Q: The target is a Campylobacter protein containing a DUF4878 domain, and the binder is a nanobody, numbered sequentially along its chain.

Target sequence, possibly a single domain: MKFTRLLLIAILTFFITCGQESAEDVALNAIKALISGNDKKLSEYFALDEVTKSQGEQSAIKSKLKETSQELQEKIAKNGGLKDILVLNSTDEDDGIVVEINMLFNNQNSEKSQVKLEKIDGRWAVSF

Starting nanobody: QVQLQESGGGLVQAGGSLRLSCAASAALSSFLYMGWYRQAPGKERAAAAAALGGFSWSAADSVKGRFTISRDNAKNTVYLQMNSLKPEDTAVYYCAAQLLSDPDVDYWGQGTQVTVSS

A model of the two together, with the target as the first chain:
Amino acid sequence: MKFTRLLLIAILTFFITCGQESAEDVALNAIKALISGNDKKLSEYFALDEVTKSQGEQSAIKSKLKETSQELQEKIAKNGGLKDILVLNSTDEDDGIVVEINMLFNNQNSEKSQVKLEKIDGRWAVSF
Amino acid sequence: QVQLQESGGGLVQAGGSLRLSCAASAALSSFLYMGWYRQAPGKERAAAAAALGGFSWSAADSVKGRFTISRDNAKNTVYLQMNSLKPEDTAVYYCAAQLLSDPDVDYWGQGTQVTVSS
């Protein structure tokens, strides 16, 4: 009776939330991909295969992402390693979500980042 | 040819805040990279904050999360919010950019002076 209805609602809600990365998770994982230099994950989270960018523009973005990844890895090493990475907040905007992230280093220095995300083909990706 | 124009610099007391603006002559979606750089007297120009599309970060250890880059696409403007300012933040601040269509060319603004008094 009422127990059966509550169970079905709980199952549906669970599948909806489990079937899609949140904007906050995508933002964290995009930065982790930069830290690791994982080209496949970078292409996925930065949506580099999207049809709205020319092949030349995609190449320029890939080259700059590699440069940024190397700079970030050097900064992490200079600060003794990464201690933690946290979502500070997220804010809805007209054309997406902005997620603010803090990277905390082992020497207690920190770096704030913002990741603007938009929905592309039903998933969150870093906007360009 | 892209034009970048900084504004918002000036004299501020230590502990204060400033927001710098960089007005671009092109839509921000046409840029691969935008950043804020600073040059203190007798020092080399160094990055302060940067953005690669929708991803942005503070670029200098000395700012310790006190500087935040942001953008207003409707105004073709990038901002640098500077909080908890210190005398060592005294510098000329420059906006710089690279276009997606011509990423080998760096465009620079004229610079805006920020002076932080103790």
């Amino acid at each position: 009776m009422k127990f059966t209805r509550l169970l079905l609602i709980a199952i549906l809600t669970f599948f909806i939330t489990c079937g899609q990365e949140s904007a906050e998770d995508v933002a964290l994982n995009a930065i982790k991909a930069l830290i690791s230099g994982n080209d496949k994950k970078l292409s996925e989270y930065f949506a580099l295969d999207e049809v709205t960018k020319s092949q030349g523009e995609q190449s320029a973005i890939k080259s700059k992402l590699k440069e940024t990844s190397q700079e970030l890895q050097e900064k992490i090493a200079k600060n003794g390693g990464l201690k933690d990475i946290l979502v500070l907040n997220s804010t809805d905007e007209d054309d997406g979500i902005v997620v603010e992230i803090n990277m905390l280093f082992n020497n207690q220095n920190s770096e704030k980042s913002q990741v603007k995300l938009e929905k592309i083909d039903g998933r969150w990706a870093v906007s360009f | 040819q892209v034009q970048l124009q900084e504004s918002g610099g000036g004299l501020v007391q230590a502990g204060g805040s400033l927001r710098l603006s960089c007005a671009a002559s092109a839509a921000l979606s046409s840029f691969l990279y935008m950043g804020w750089y600073r040059q203190a007297p007798g020092k080399e120009r160094a990055a302060a904050a940067a953005a690669l599309g929708g991803f942005s970060w503070s670029a200098a250890d000395s700012v310790k999360g006190r500087f935040t880059i942001s953008r207003d696409n409707a105004k073709n403007t990038v901002y640098l919010q500077m909080n908890s300012l210190k005398p060592e933040d005294t510098a000329v601040y420059y906006c710089a950019a690279q276009l997606l269509s011509d990423p080998d060319v760096d465009y620079w603004g004229q610079g805006t002076q920020v002076t932080v008094s103790s």

Where is the site?

A: It spans target helices carrying I31, L34 and the stretch around K64, a strand running through Q114 and K116, and the chain's end at S127 and F128. All structures and binding outcomes here are predictions from modeled interfaces, not measurements.

Q: In the binder's CDR2, S56 makes a backbone-to-backbone hydrogen bond with target Q114. What does S56->F do?

A: Predicted binding is essentially unchanged. The bond persists, the new ring rests against Q114, and binder F55 gains contact with target S113. A main-chain bond probably depends little on the side chain here. The starting design stays the best so far.

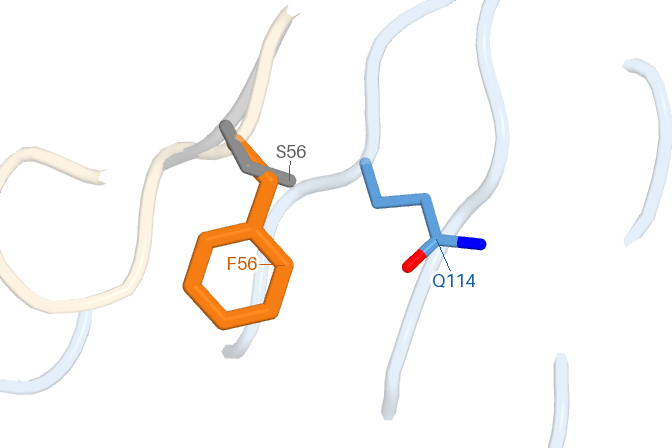
S56->F beside target Q114, with the old side chain in gray, the new one in orange and target residues in blue. In every panel, a dashed line is a polar contact in that particular model; the text follows the consensus of the predictions, so the two can differ.

Q: Binder G54, also in CDR2, hydrogen-bonds through its backbone to the backbones of target K116 and S127. What about G54->Q?

A: Predicted binding is sharply reduced, and the mutant has no reliable placement on the target. Glycine takes little room and allows unusual backbone angles, either of which may be needed for this close approach. G54 stays.

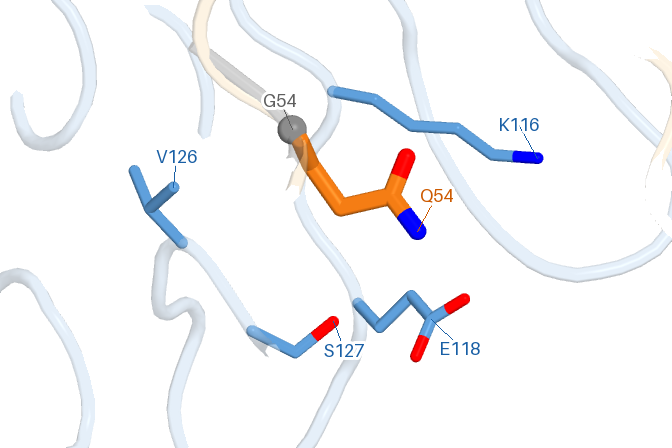
G54->Q with target K116, E118, V126 and S127.

Q: In CDR3, binder Q98 hydrogen-bonds to target K64. How does Q98->E fare?

A: It leaves predicted binding about the same, so Q98 is kept. The glutamate forms a salt bridge with K64. Elsewhere, the binder's framework T68 gains contact with target Q114, and binder P103 loses target A60. The cost of stripping water from a charged group may offset the attraction.

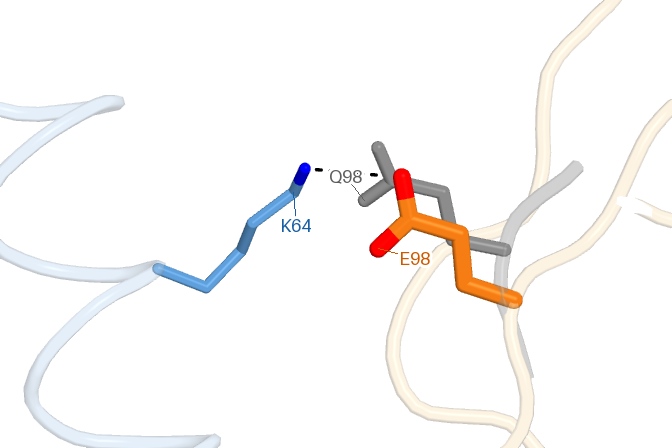
Q98->E with target K64.

Q: The backbone of binder S58, in CDR2, hydrogen-bonds to target K75. What happens with S58->Q?

A: Predicted binding is practically unchanged. Glutamine keeps the same backbone bond, which suggests the side chain contributes little. The mutation is not carried forward.

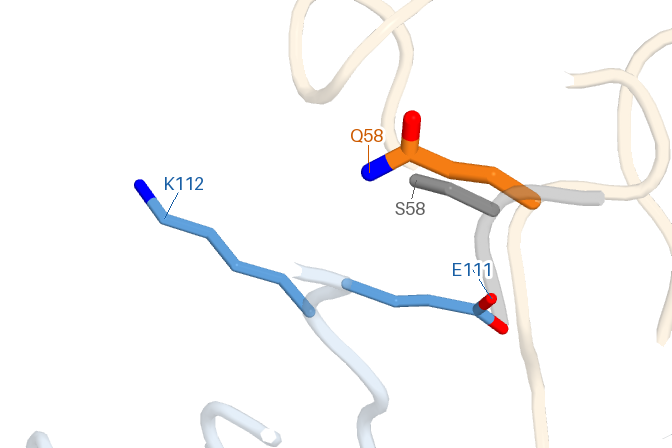
S58->Q near target E111 and K112.

Q: Binder L32, in CDR1, lies against A60, I61 and K64 on a target helix. And L32->V?

A: There is no appreciable change in predicted binding, and leucine stays. Valine gives up A60 but still meets I61 and K64, so a smaller hydrophobic side chain seems to cover enough of this patch.

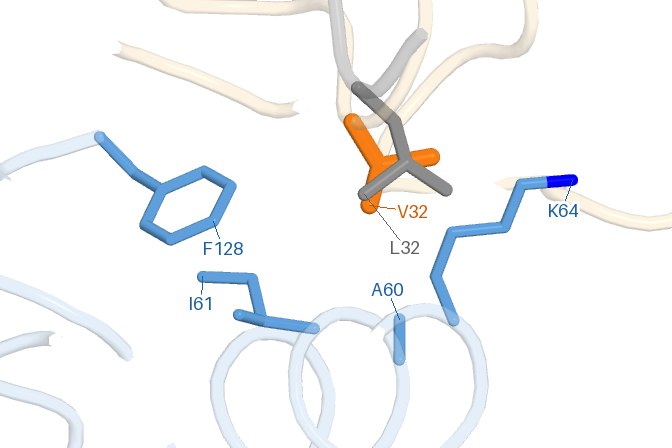
L32->V with target A60, I61, K64 and F128.

Q: Binder F55, in CDR2, sits against the target's hydrophobic I31 and L34. What does F55->Y give?

A: Predicted binding is improved, making this the best design so far. Tyrosine keeps the aromatic ring and touches the same residues. Its hydroxyl may suit the more polar surroundings of that patch, but the contacts do not establish a reason.

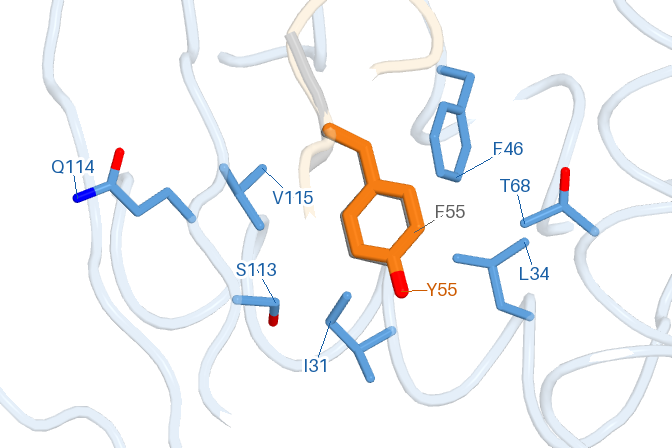
F55->Y among target I31, L34, F46, T68, S113, Q114 and V115.

Q: Binder D104, in CDR3, has no consistent contact with the target. With Y55 in place, what does D104->G do?

A: The mutation is computed to be strongly unfavorable, with no dependable bound arrangement, and it is dropped. Direct contacts cannot explain this. Aspartate may help hold CDR3 in shape, whereas glycine could leave the loop too flexible.

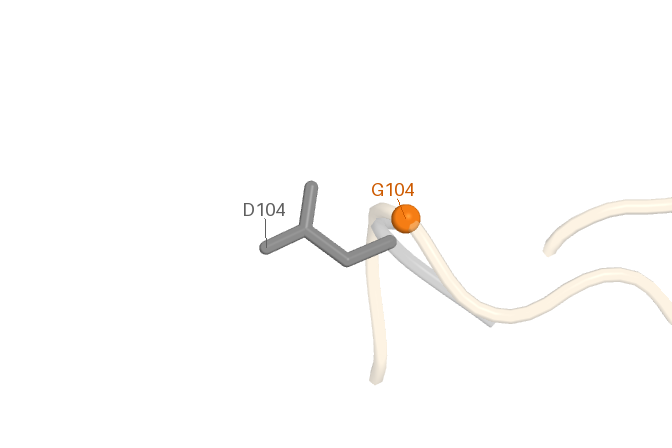
D104->G overlaid on the earlier design's pose, with no target residue close enough to be drawn.

Q: Binder L100, in CDR3, touches target K53, E57 and I61. How about L100->P?

A: Predicted binding is reduced, so leucine is retained. Proline reaches only E57. Binder Y55 gains contact with target S113, while the binder's framework D61 loses a salt bridge to target K78. The compact ring probably cannot cover I61 and the carbon chain of K53 as leucine does.

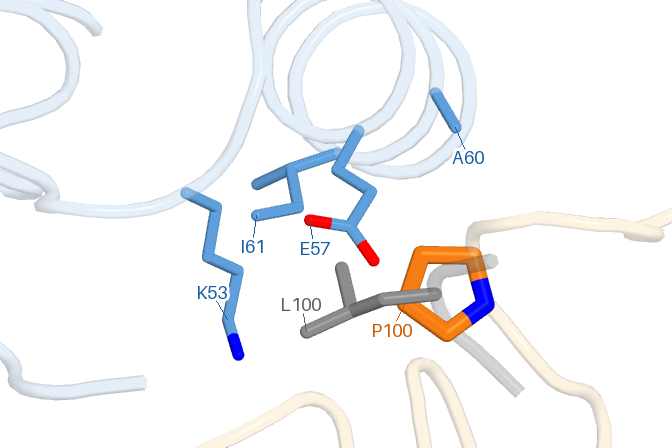
L100->P with target K53, E57, A60 and I61.

Q: Back at binder G54, whose backbone pairs with target K116 and S127, what comes of G54->P?

A: A large reduction in predicted binding follows, and no convincing pose emerges. Proline lacks a backbone amide hydrogen, restricts the chain and adds bulk. As with glutamine, the likely problem is the loss of glycine's small size or freedom. G54 stays.

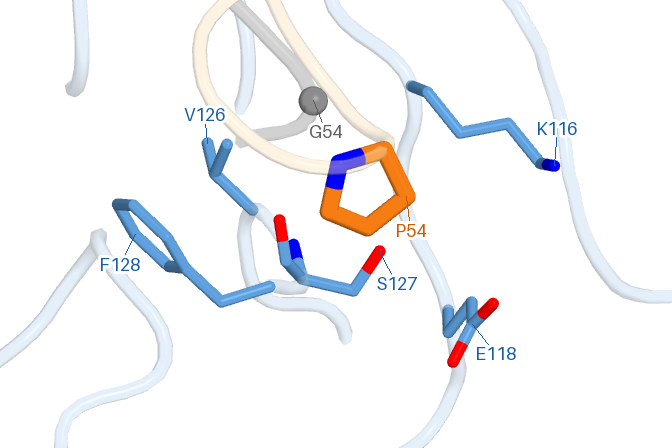
G54->P overlaid on the earlier design's pose, with target K116, E118, V126, S127 and F128.

Q: What about L100->N, at the binder leucine that meets target K53, E57 and I61?

A: This is computed to be unfavorable and is set aside. Asparagine touches only E57, and binder S58 loses its backbone bond to target K75. Proline gives up the same local contacts, which suggests this position needs hydrophobic reach.

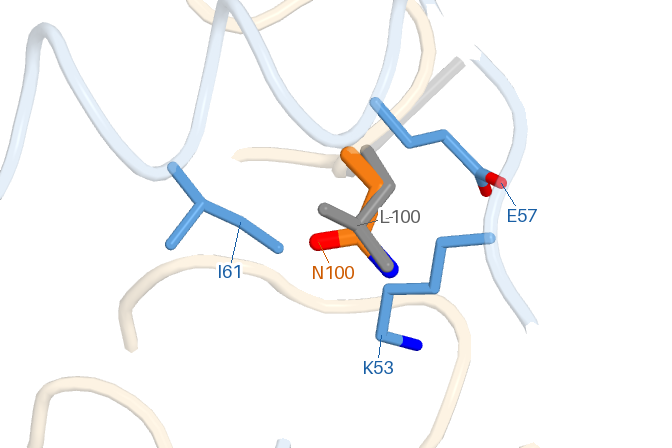
L100->N with target K53, E57 and I61.

Q: Binder S30, in CDR1, makes no lasting contact with the target. What does S30->R do?

A: Predicted binding is improved, and the best design so far now carries S30->R/F55->Y. Arginine makes no lasting contact either, and the bond from binder S58 to target K75 disappears, so the contacts leave the gain unexplained. An effect on loop shape or long-range electrostatics is possible.

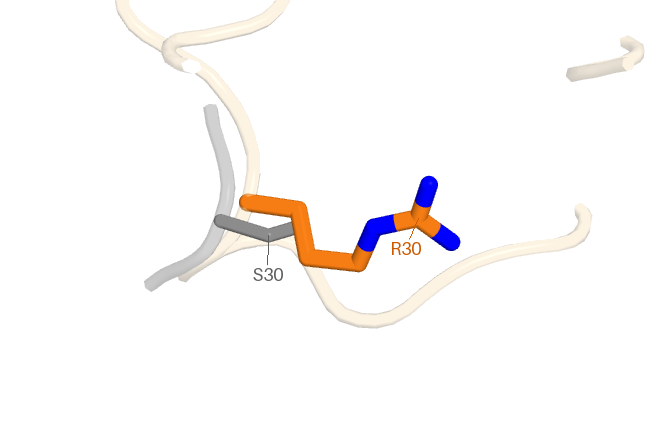
S30->R, with no target residue near enough to be drawn.

Q: Binder L52, in CDR2, rests against target K64, L65 and F128. How does L52->V compare?

A: The mutation is computed to be favorable and joins the other two in the best design so far. Valine keeps K64 and F128 but lets go of L65, and binder Y55 gains contact with target S113. A shorter hydrophobic side chain may let the loop settle more comfortably.

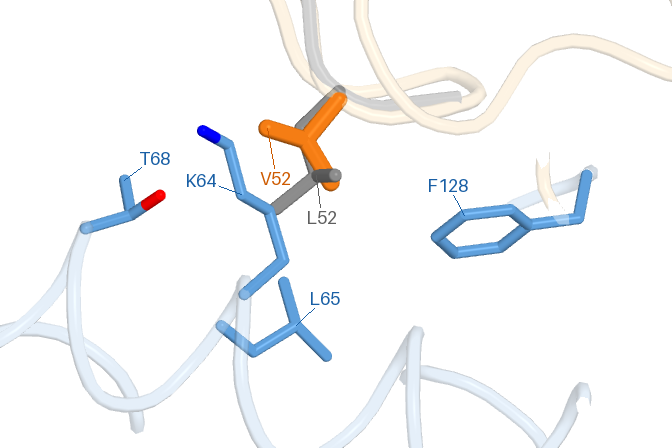
L52->V with target K64, L65, T68 and F128.

Q: Binder Y55 now contacts target I31, L34, F46, T68 and S113. What is the effect of Y55->S?

A: Predicted binding is greatly reduced, and the mutant cannot be placed with confidence. Serine has a hydroxyl but no ring to fill this largely hydrophobic pocket. Since phenylalanine also sits there, aromatic bulk is probably the main requirement. Y55 stays.

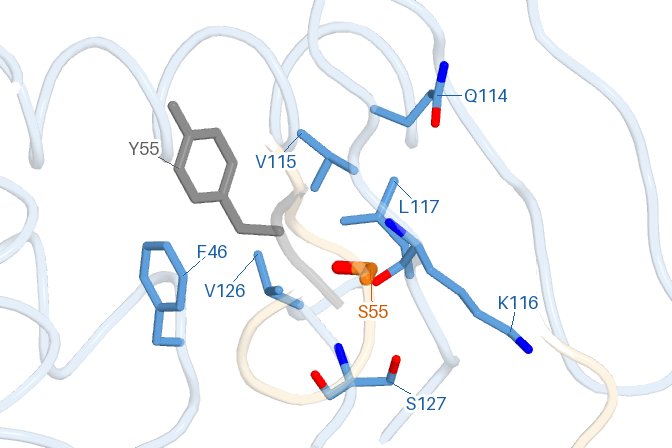
Y55->S overlaid on the earlier design's pose, with target F46, Q114, V115, K116, L117, V126 and S127.

Q: Binder L32 still covers target A60, I61 and K64. What happens with L32->G?

A: It is computed to be highly unfavorable, so L32 remains. Glycine only grazes K64. Given that valine is tolerated, the position seems to need some hydrophobic side chain against the helix, and glycine may also loosen CDR1.

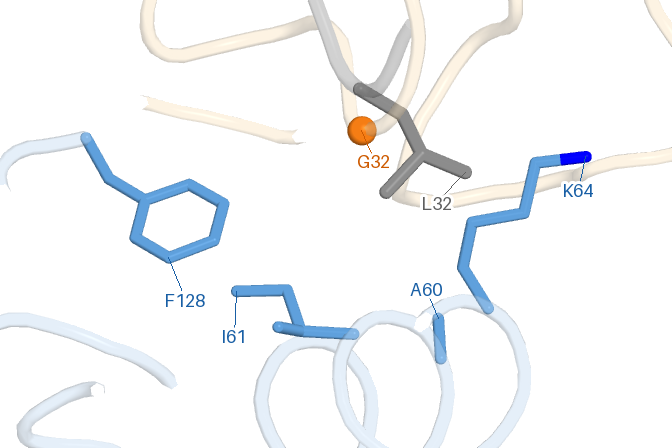
L32->G with target A60, I61, K64 and F128.

Q: Binder S58 now makes a backbone-to-backbone hydrogen bond with target K112. What about S58->E?

A: Predicted binding is roughly unchanged, and serine is kept. Glutamate only brushes target K75, E111 and K112, with no salt bridge, and the backbone bond is no longer seen. Together with the glutamine result, this suggests a forgiving position at the edge of the interface.

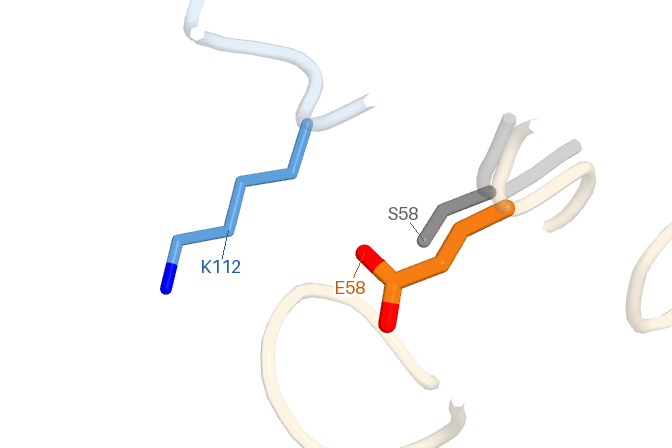
S58->E beside target K112.

Q: And G54->W, at the binder glycine bonded to the backbones of target K116 and S127?

A: Predicted binding is severely reduced, so glycine stays. Tryptophan lies against target K116, S127 and F128 and hydrogen-bonds to S127, including through the backbone, but the backbone bond to K116 is gone. As with glutamine and proline, replacing glycine probably disturbs the close fit, and the added contacts do not compensate.

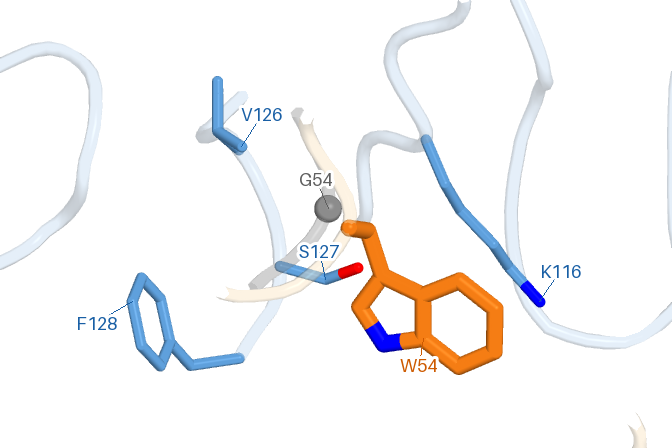
G54->W with target K116, V126, S127 and F128.

Q: Which design is best overall?

A: The one carrying S30->R/L52->V/F55->Y. Its predicted binding is greatly improved over the start, and its interface is modeled with confidence.

Final nanobody: QVQLQESGGGLVQAGGSLRLSCAASAALSRFLYMGWYRQAPGKERAAAAAAVGGYSWSAADSVKGRFTISRDNAKNTVYLQMNSLKPEDTAVYYCAAQLLSDPDVDYWGQGTQVTVSS

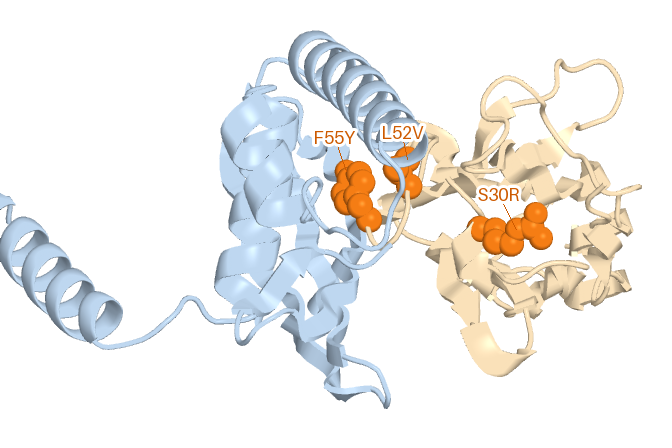
The final complex, with the target in pale blue, the binder in pale orange and the side chains that differ from the start as orange spheres.

Q: What does this target want from a binder?

A: The predictions favor a CDR2 that runs closely along the target's backbone, with binder G54 bonded to target K116 and S127, and binder S56 to target Q114. They favor an aromatic ring at binder position 55, tyrosine over phenylalanine, against target I31, L34 and F46. At binder position 52, valine is preferred to leucine beside target K64 and F128.

Along the target helix bearing I61 and K64, they favor hydrophobic cover from leucine or valine at binder position 32 and leucine at 100. Glutamine or glutamate at binder position 98 can partner target K64. Binder R30 and D104 are favored despite having no steady target contact, while positions 56 and 58 tolerate the substitutions tried.

In the binder, the predictions argue against replacing G54, shrinking position 55 to serine, putting glycine at 32 or 104, and trading L100 for proline or asparagine.